Computed effects of binder mutations against a DUF2004 domain-containing protein

The target was the DUF2004 domain-containing protein from Flavobacteriaceae.

Target sequence: MKHLKHAYFGELNTEGLDDYDVLWEENIPYKNGNIIVFFWFCGEDDLSIERLDSFEKFLKDFDAVDEKARKALKVYLEEEPEYMNFHAEELENIPENVDDFVAEMQIETIGLWYSVYEGSIGEVVIDYMIRPEESDEILAVKYDLNGEIRAIDWES
Starting binder sequence: MRKTRNIDGYEVSYARFIYLLEGGVAYVVAKIKDRPGSLFLRARLISPDLDPNKFDNYEVEEVTLLN

Predicted complex (target, then binder):
């Protein structure tokens, strides 16, 4: 149980936290809106200054992270159009082409997960949603700490 | 404002599948709207032929309140 101090995250207090509690939460202004960043507690053993520095890098360079993610989303939707088709059937005024669809997708949350779980969960998970007030359907873009996209998964 | 669900009297939004286990069992974290805390949920697919990545396809079996 420790107090950690980091230049970007400030003071992090792990005292009394259980796995999957929120260690740190912040609203970050981004373009025309706000993104909620959740830093999830995944045990003390894997929480390190090195990982904190890596997360800071992602958040400081988020424009580039978003641009790369949207390029990957375009490729994903061209191959796997089901997320688009679902929303076009269920909702009104959904873009019919992939470029417009990706441009309209909103980033709701960023999850920071410093322990990789079995499956395709990444360390930085970005939740893209076409209509977050009407649909809880997410295209999650999952990065590893080396900046590589490991998965795009349709979750809800 | 993100679409929410009511689980065990809490208004929550889906956060992440933590574990997808054999037998259609999943563990999920959901964030409680407008206040600190999360729900840690054990749930089971309603039918084995449903998409396991869709929480609406699950029936919640256990709810644990987290910080």
């Amino acid at each position: 149980m420790k107090h950690l101090k980091h230049a970007y995250f400030g003071e992090l207090n792990t005292e009394g936290l259980d796995d999957y509690d929120v260690l740190w939460e912040e609203n970050i202004p981004y373009k025309n809106g706000n993104i909620i960043v959740f830093f999830w507690f995944c045990g003390e053993d894997d929480l390190s200054i090195e990982r904190l520095d890596s997360f800071e890098k992602f958040l400081k360079d988020f424009d580039a992270v978003d641009e790369k993610a949207r390029k990957a989303l375009k490729v994903y939707l061209e191959e796997e159009p089901e997320y688009m088709n679902f929303h076009a059937e269920e909702l009104e005024n959904i873009p019919e082409n992939v470029d417009d669809f990706v441009a309209e997708m909103q980033i709701e949350t960023i999850g920071l997960w410093y322990s990789v779980y079995e499956g395709s969960i990444g360390e930085v998970v970005i939740d893209y949603m076409i209509r977050p007030e009407e649909s809880d359907e997410i295209l999650a873009v999952k990065y590893d700490l080396n900046g590589e996209i490991r998965a795009i998964d349709w979750e809800s | 404002m993100r679409k929410t669900r009511n689980i065990d009297g809490y208004e929550v939004s889906y956060a992440r599948f933590i574990y997808l286990l054999e037998g259609g069992v999943a563990y999920v974290v959901a964030k409680i709207k407008d206040r600190p805390g999360s729900l840690f949920l054990r749930a089971r697919l309603i039918s084995p032929d449903l998409d396991p990545n869709k929480f609406d396809n699950y029936e919640v079996e256990e709810v644990t309140l987290l910080n």

All structures and binding outcomes reported here were computed from predicted interfaces; none has been measured in an experiment.

The first variant, Y14F + R16P + F17L, was built on the starting design, which served as the first incumbent. All three residues lay on the binder's second strand. Tyr14 packed against the target's Ile138, Glu155 and Ser156 and hydrogen-bonded to Glu155; Arg16 packed on the target's Trp113 and formed salt bridges with its Asp127 and Glu155; Phe17 made only slight contact with Glu155 and Ser156. A binder given Y14F + R16P + F17L was predicted to bind the target far worse, and the starting design remained the incumbent. The model could not place the variant reliably, so its new contacts could not be read. Loss of the positive charge facing two target acids may have contributed, but the three mutations could not be separated.

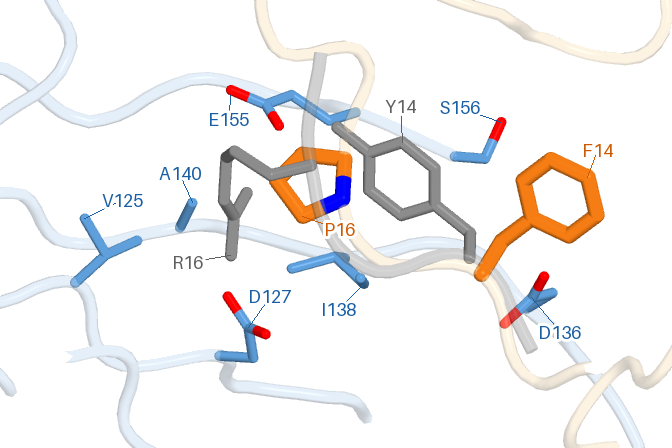
Close-up of R16P and Y14F, with the variant laid onto the earlier design's pose (old side chains gray, new ones orange, target residues blue), near target residues Asp127, Ile138 and Glu155. These views use one predicted model apiece and draw its polar contacts as dashes; the text goes by what most predictions agree on, which may be fewer bonds.

The second variant carried R16L alone, replacing the same arginine, with its packing on Trp113 and its salt bridges to Asp127 and Glu155, by an uncharged leucine. The binder with R16L was a far weaker predicted hit than the incumbent, which was kept. Again no dependable pose emerged. Leucine can offer a greasy surface to Trp113 but cannot pair with the two acids, which probably explains much of the loss.

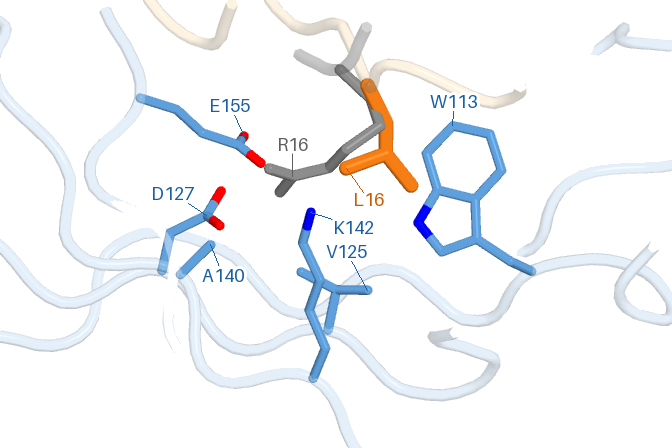
Close-up of R16L, with target residues Trp113, Asp127 and Glu155 among those drawn.

The next variant, K54D, changed a residue in the loop before the binder's last strand. Lys54 packed on the target's Trp154, and the mutation replaced its long, positively charged side chain with a short, negative one. Set against the incumbent, the K54D variant was predicted to be a far weaker binder of the target, and it was not carried forward. The complex could not be modelled with confidence. Aspartate would place a negative charge near an acidic stretch of the target that includes Glu137, so repulsion is a plausible cause.

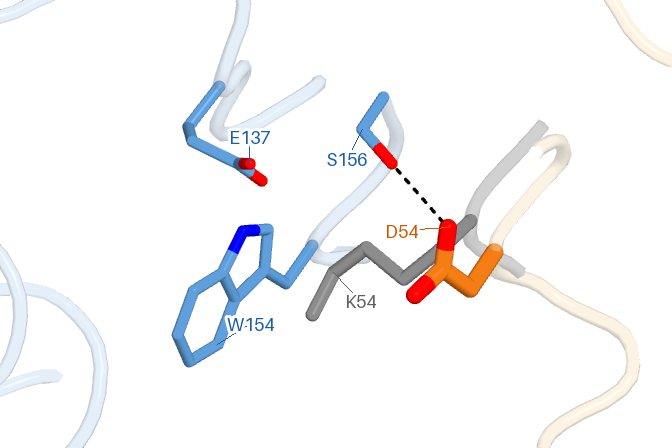
Close-up of K54D, with target residues Glu137, Trp154 and Ser156 drawn.

The fourth variant combined Y19E + L41I + L66Y. Tyr19, on the second strand, hydrogen-bonded to the target's Tyr20; Leu41, on the fourth strand, had no steady contact with the target; Leu66, on the fifth strand, packed on Tyr20. Relative to the incumbent, Y19E + L41I + L66Y was predicted to strengthen the association with the target, and the variant became the new incumbent. Glu19 now packed on the target's Tyr117, and Tyr66 on its Asp18 and Asp21, while a hydrogen bond from the backbone of the binder's Asn67 to Asp21 was lost. The contacts did not show which mutation was responsible for the gain.

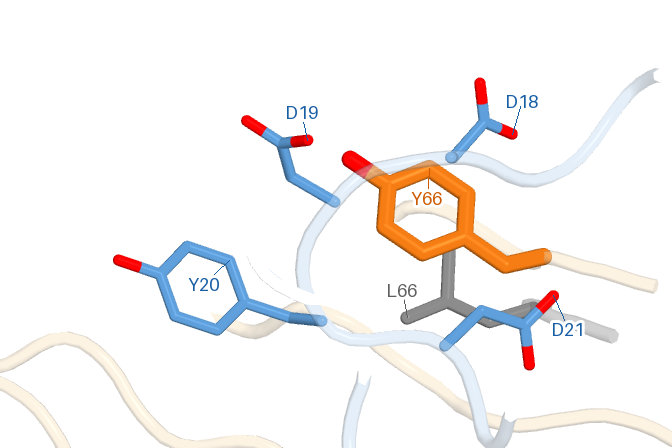
Close-up of L66Y, with target residues Asp18, Asp19, Tyr20 and Asp21 drawn.

E19H + F55Y + Y66L was then tested on this new incumbent. Glu19 packed on Tyr117, and Tyr66 on Asp18 and Asp21. Phe55, in the loop before the last strand, joined the target's Ser156 through a hydrogen bond between the two backbones. The triple mutation was predicted to weaken binding to the target by a large margin, and the incumbent stood. His19 had no steady contact, Leu66 packed on Tyr20, and residue 55 kept its backbone hydrogen bond. The lost contact at position 19 may have mattered, but it seems too small to account for so large a drop, and the cause stayed unresolved.

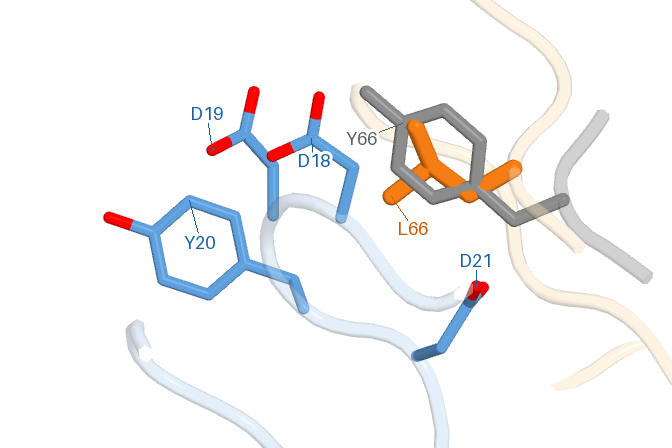
Close-up of Y66L, with target residues Asp18, Asp19, Tyr20 and Asp21 drawn.

R5K was a conservative mutation on the binder's first strand, where Arg5 formed a salt bridge with the target's Asp136. Should R5K be adopted, the target was expected to be held about equally tightly; the incumbent was retained. Lys5 kept the salt bridge, and the binder's Lys3 gained packing on Glu134 and Ser135. The likely reason for the small effect is that both side chains carry the positive charge that Asp136 calls for.

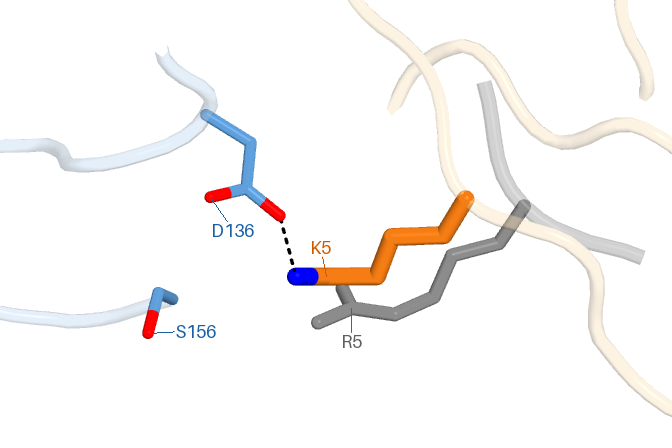
Close-up of R5K, with target residues Asp136 and Ser156 drawn.

V29I enlarged a side chain on the third strand. Val29 packed on the target's Tyr20, Trp40 and Trp113, a largely aromatic surface. With V29I, the binder was predicted to bind the target worse, and the incumbent stayed in place. Ile29 touched the same three residues, but the binder's Tyr66 lost its packing on Asp21. The extra bulk may have disturbed a close fit, although the contacts at position 29 itself did not show it.

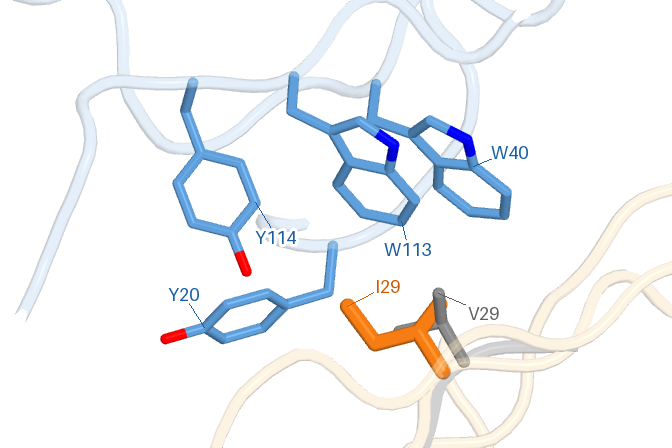
Close-up of V29I, with target residues Tyr20, Trp40, Trp113 and Tyr114 drawn.

The next variant was R16L + F17Y + N53Y. Arg16 still packed on Trp113 and paired with Asp127 and Glu155. Phe17 lightly touched Ile121, Glu155 and Ser156. Asn53, in the loop before the last strand, packed on Glu155 and shared a backbone-to-backbone hydrogen bond with Ser156. The binder with R16L + F17Y + N53Y was a much weaker predicted hit than the incumbent, which was not replaced. No trustworthy pose was obtained. Removal of the charge at position 16 was again a likely contributor, though the other two mutations could not be judged.

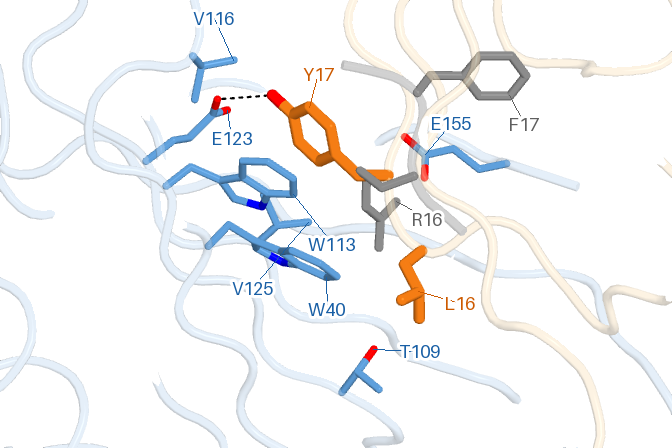
Close-up of R16L and F17Y, with target residues Trp113, Glu123 and Glu155 among those drawn.

K31F exchanged a charged side chain on the third strand for an aromatic one. Lys31 packed on the target's Val22 and Phe38. Against the incumbent, the K31F variant was predicted to be a far weaker binder of the target, and it was dropped. Phe31 still packed on Phe38, but the whole pose shifted: the binder's Met1 moved onto Phe86, Glu90 and Leu91, Arg2 left Met129, and Tyr14 left Phe38 and Trp40. The rigid ring may not have fitted where the flexible lysine chain had lain.

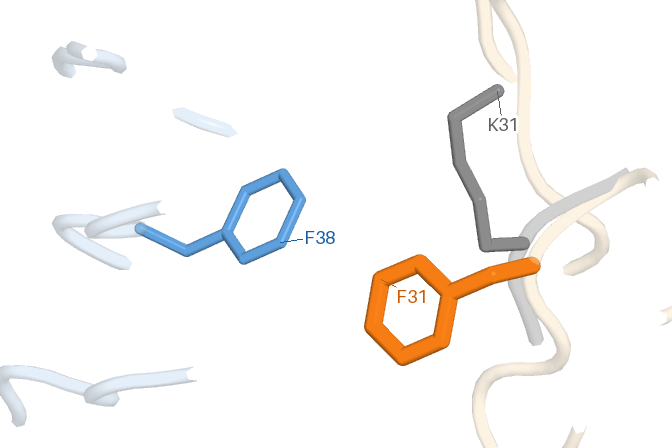
Close-up of K31F, with the old binder laid onto the new pose and target residue Phe38 drawn.

R16F placed an aromatic ring at the position where Arg16 packed on Trp113 and paired with Asp127 and Glu155. Relative to the incumbent, R16F was predicted to weaken the association with the target greatly, and the incumbent was unchanged. The model gave no reliable placement. An aromatic ring could in principle pack on Trp113, but it would leave both acids without a charged partner, the probable weakness of this mutation.

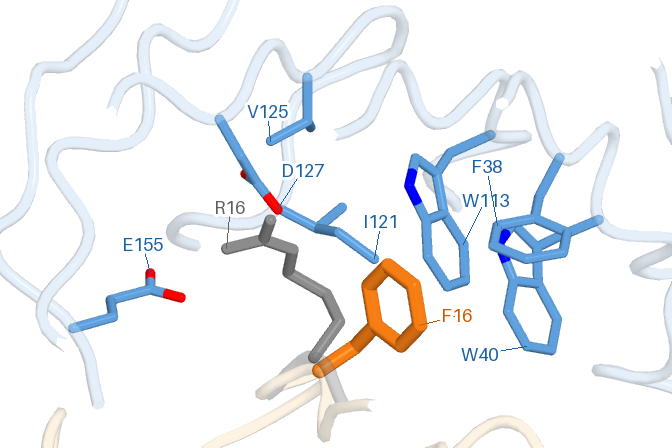
Close-up of R16F, with the variant laid onto the earlier design's pose, near target residues Trp113, Asp127 and Glu155.

Y14F removed only a hydroxyl group. In the incumbent, Tyr14 packed on the target's Phe38, Trp40, Thr109 and Trp113. Y14F was predicted to weaken binding to the target, and the incumbent was kept. Phe14 packed on the same four residues. Elsewhere, the backbone of Asn67 gained a hydrogen bond to Asp18, while Arg2 lost Met129 and Tyr66 lost Asp21. The missing polar group may have had a cost, but the contacts at position 14 did not reveal one.

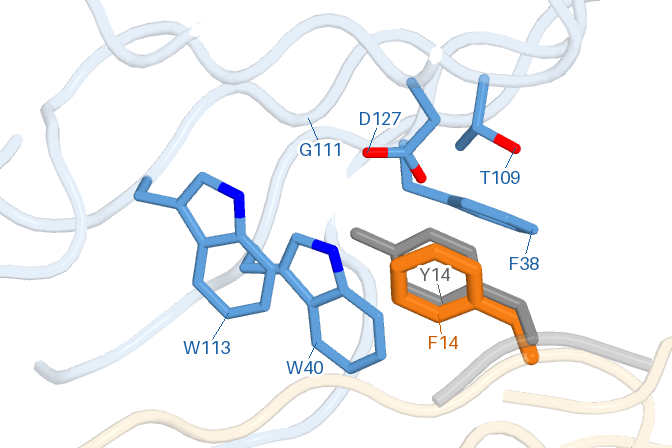
Close-up of Y14F, with target residues Phe38, Trp40, Thr109 and Trp113 among those drawn.

E19D shortened the acidic side chain that packed on Tyr117. Should E19D be adopted, the target was expected to be held about as tightly as before, and the incumbent was retained. Asp19 no longer packed on Tyr117 and only grazed Glu118. The contact made by Glu19 therefore appeared dispensable in the model, perhaps because the negative charge was preserved.

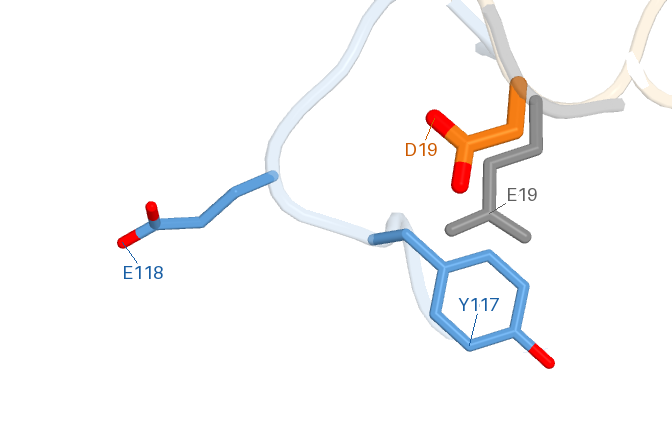
Close-up of E19D, with target residues Tyr117 and Glu118 drawn.

R2E + Y14M + N53D altered three separate places. Arg2, in the loop at the binder's start, packed on Met129; Tyr14 packed on Phe38, Trp40, Thr109 and Trp113; Asn53 packed on Glu155 and shared its backbone hydrogen bond with Ser156. A binder given R2E + Y14M + N53D was predicted to bind the target far worse, so the incumbent stood. No confident structure was available to show why. Two of the mutations added negative charge facing an acidic target surface, a reasonable suspect, but the contributions could not be divided.

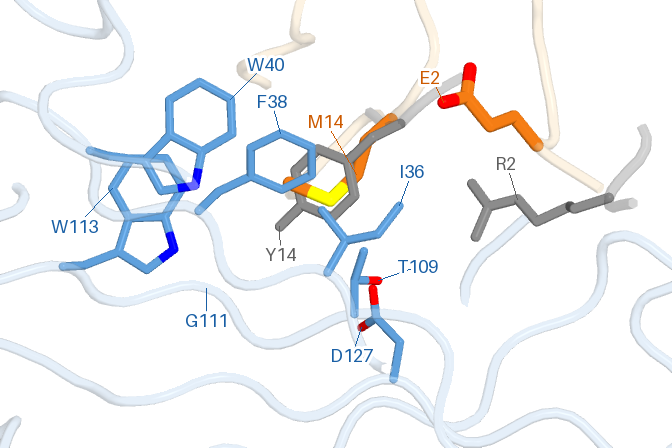
Close-up of Y14M and R2E, with target residues Phe38, Trp40, Thr109 and Trp113 among those drawn.

K3Q + K31P + K54H replaced three lysines. Lys3, near the binder's start, lightly touched Pro132; Lys31 packed on Val22 and Phe38; Lys54 packed on Trp154 and formed a salt bridge with Glu137. The binder with K3Q + K31P + K54H was a far weaker predicted hit than the incumbent and was set aside. The pose was again unreliable. The loss of positive charge may have contributed, as may the proline, which cannot supply the backbone hydrogen that strands commonly use.

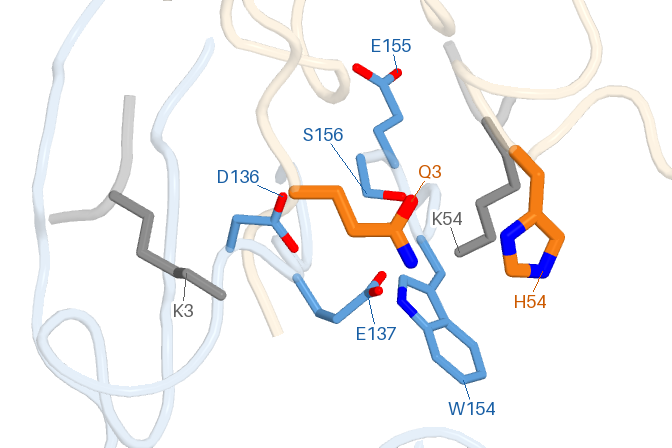
Close-up of K54H and K3Q, with the variant laid onto the earlier design's pose, near target residues Asp136, Glu137 and Trp154.

Y66L was next tested on its own. Tyr66, on the fifth strand, packed on Asp18 and Asp21. Set against the incumbent, the Y66L variant was predicted to be a stronger binder of the target, and it became the new incumbent. Leu66 packed on Tyr20 as well as on Asp18 and Asp21, and the backbone of Asn67 gained a hydrogen bond to Asp18, although Val29 lost Tyr20. The added nonpolar contact with Tyr20 probably helped. The result also suggested that L66Y had not been the source of the earlier gain.

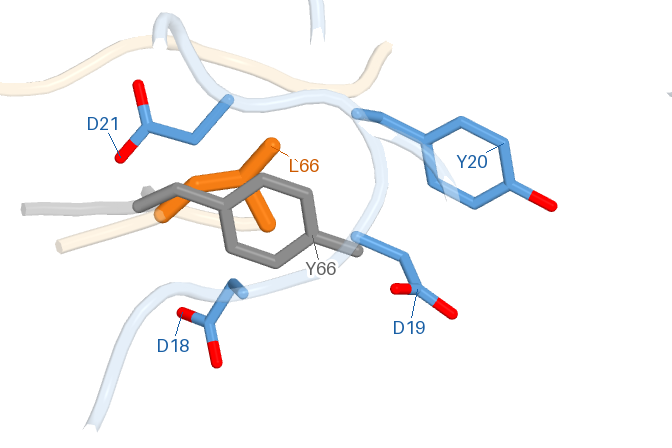
Close-up of Y66L, with target residues Asp18, Asp19, Tyr20 and Asp21 drawn.

R16Q + F17Q + F55M followed. Arg16 packed on Trp113 and paired with Asp127 and Glu155, Phe17 lightly touched Ser156, and Phe55 held Ser156 through its backbone. Relative to the incumbent, R16Q + F17Q + F55M was predicted to weaken the association with the target, and the incumbent was kept. Gln16 still packed on Trp113 but lost both salt bridges; Gln17 had no steady contact, and Met55 kept the backbone hydrogen bond. Lys31 gained Trp40, while Ser38 lost Asp21. The missing charge at position 16 was the clearest likely cause, though not an isolated one.

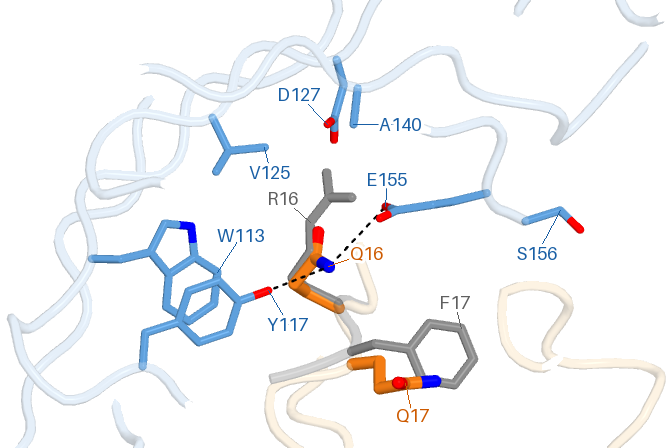
Close-up of R16Q and F17Q, with target residues Trp113, Asp127, Glu155 and Ser156 among those drawn.

R5E + F17Y + L66D touched three strands. Arg5 paired with Asp136, Phe17 lightly touched Ser156, and Leu66 packed on Asp18, Tyr20 and Asp21. The combination was predicted to weaken binding to the target severely, and the incumbent was unchanged. Glu5 had no steady contact, Tyr17 packed on Glu155, and Asp66 sat close to the like-charged Asp18. Arg16 also exchanged its salt bridges with Asp127 and Glu155 for one with Glu123. Charge repulsion was the likely theme, shared between positions 5 and 66.

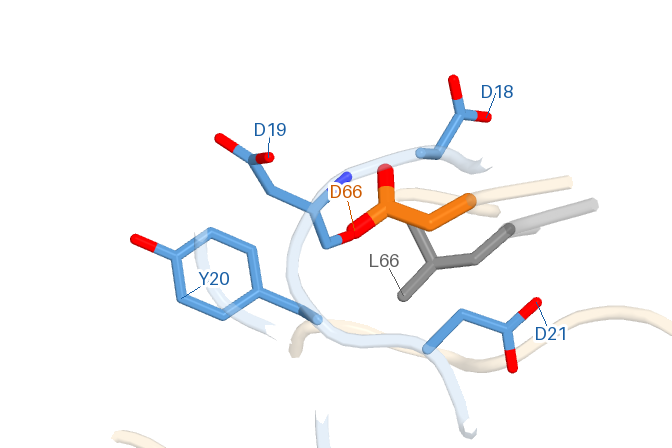
Close-up of L66D, with target residues Asp18, Asp19, Tyr20 and Asp21 drawn.

The best design overall was therefore the incumbent established by Y66L. It differed from the starting design by Y19E + L41I and was predicted to bind far better, though the two mutations were never tested apart.

Final binder sequence: MRKTRNIDGYEVSYARFIELLEGGVAYVVAKIKDRPGSLFIRARLISPDLDPNKFDNYEVEEVTLLN

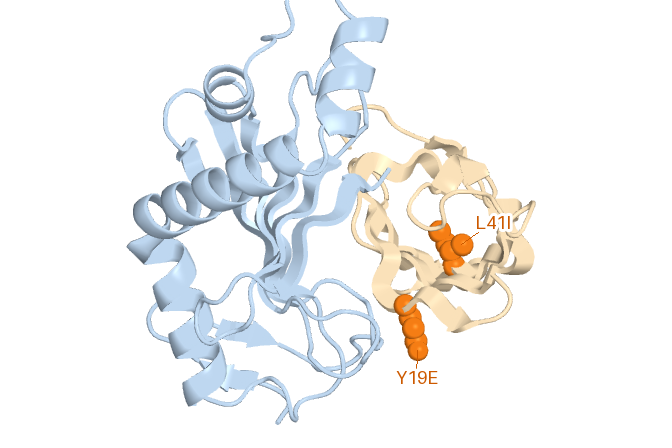
The whole final complex, with the target in pale blue, the binder in pale orange and the side chains that differ from the start shown as orange spheres.

Taken together, the predictions favored a binder that sets positive charge against this target's acids while packing on its aromatic residues. Position 16 was the clearest case: arginine served both Trp113 and the acids Asp127 and Glu155, and neither leucine nor phenylalanine alone could replace it. At position 54, lysine suited Trp154 and Glu137, and aspartate should be avoided; histidine was tried only in a failing combination. Position 5 accepted arginine or lysine opposite Asp136, while glutamate appeared only within a poor triple variant. Lysine was also preferred to phenylalanine at position 31, beside Val22 and Phe38.

Among the packing positions, tyrosine was favored over phenylalanine at 14 and valine over isoleucine at 29, even though the listed contacts barely changed. Leucine outperformed tyrosine at 66, where it met Tyr20, and an acid beside Asp18 looked unwise. Position 19 tolerated glutamate or aspartate. The loop at 53 and 55 held Ser156 through its backbone, but its side-chain preferences remained uncertain because they were tested only in combinations. The main thing to avoid was new negative charge near the target's acidic surface, or the loss of a positive charge already paired with it.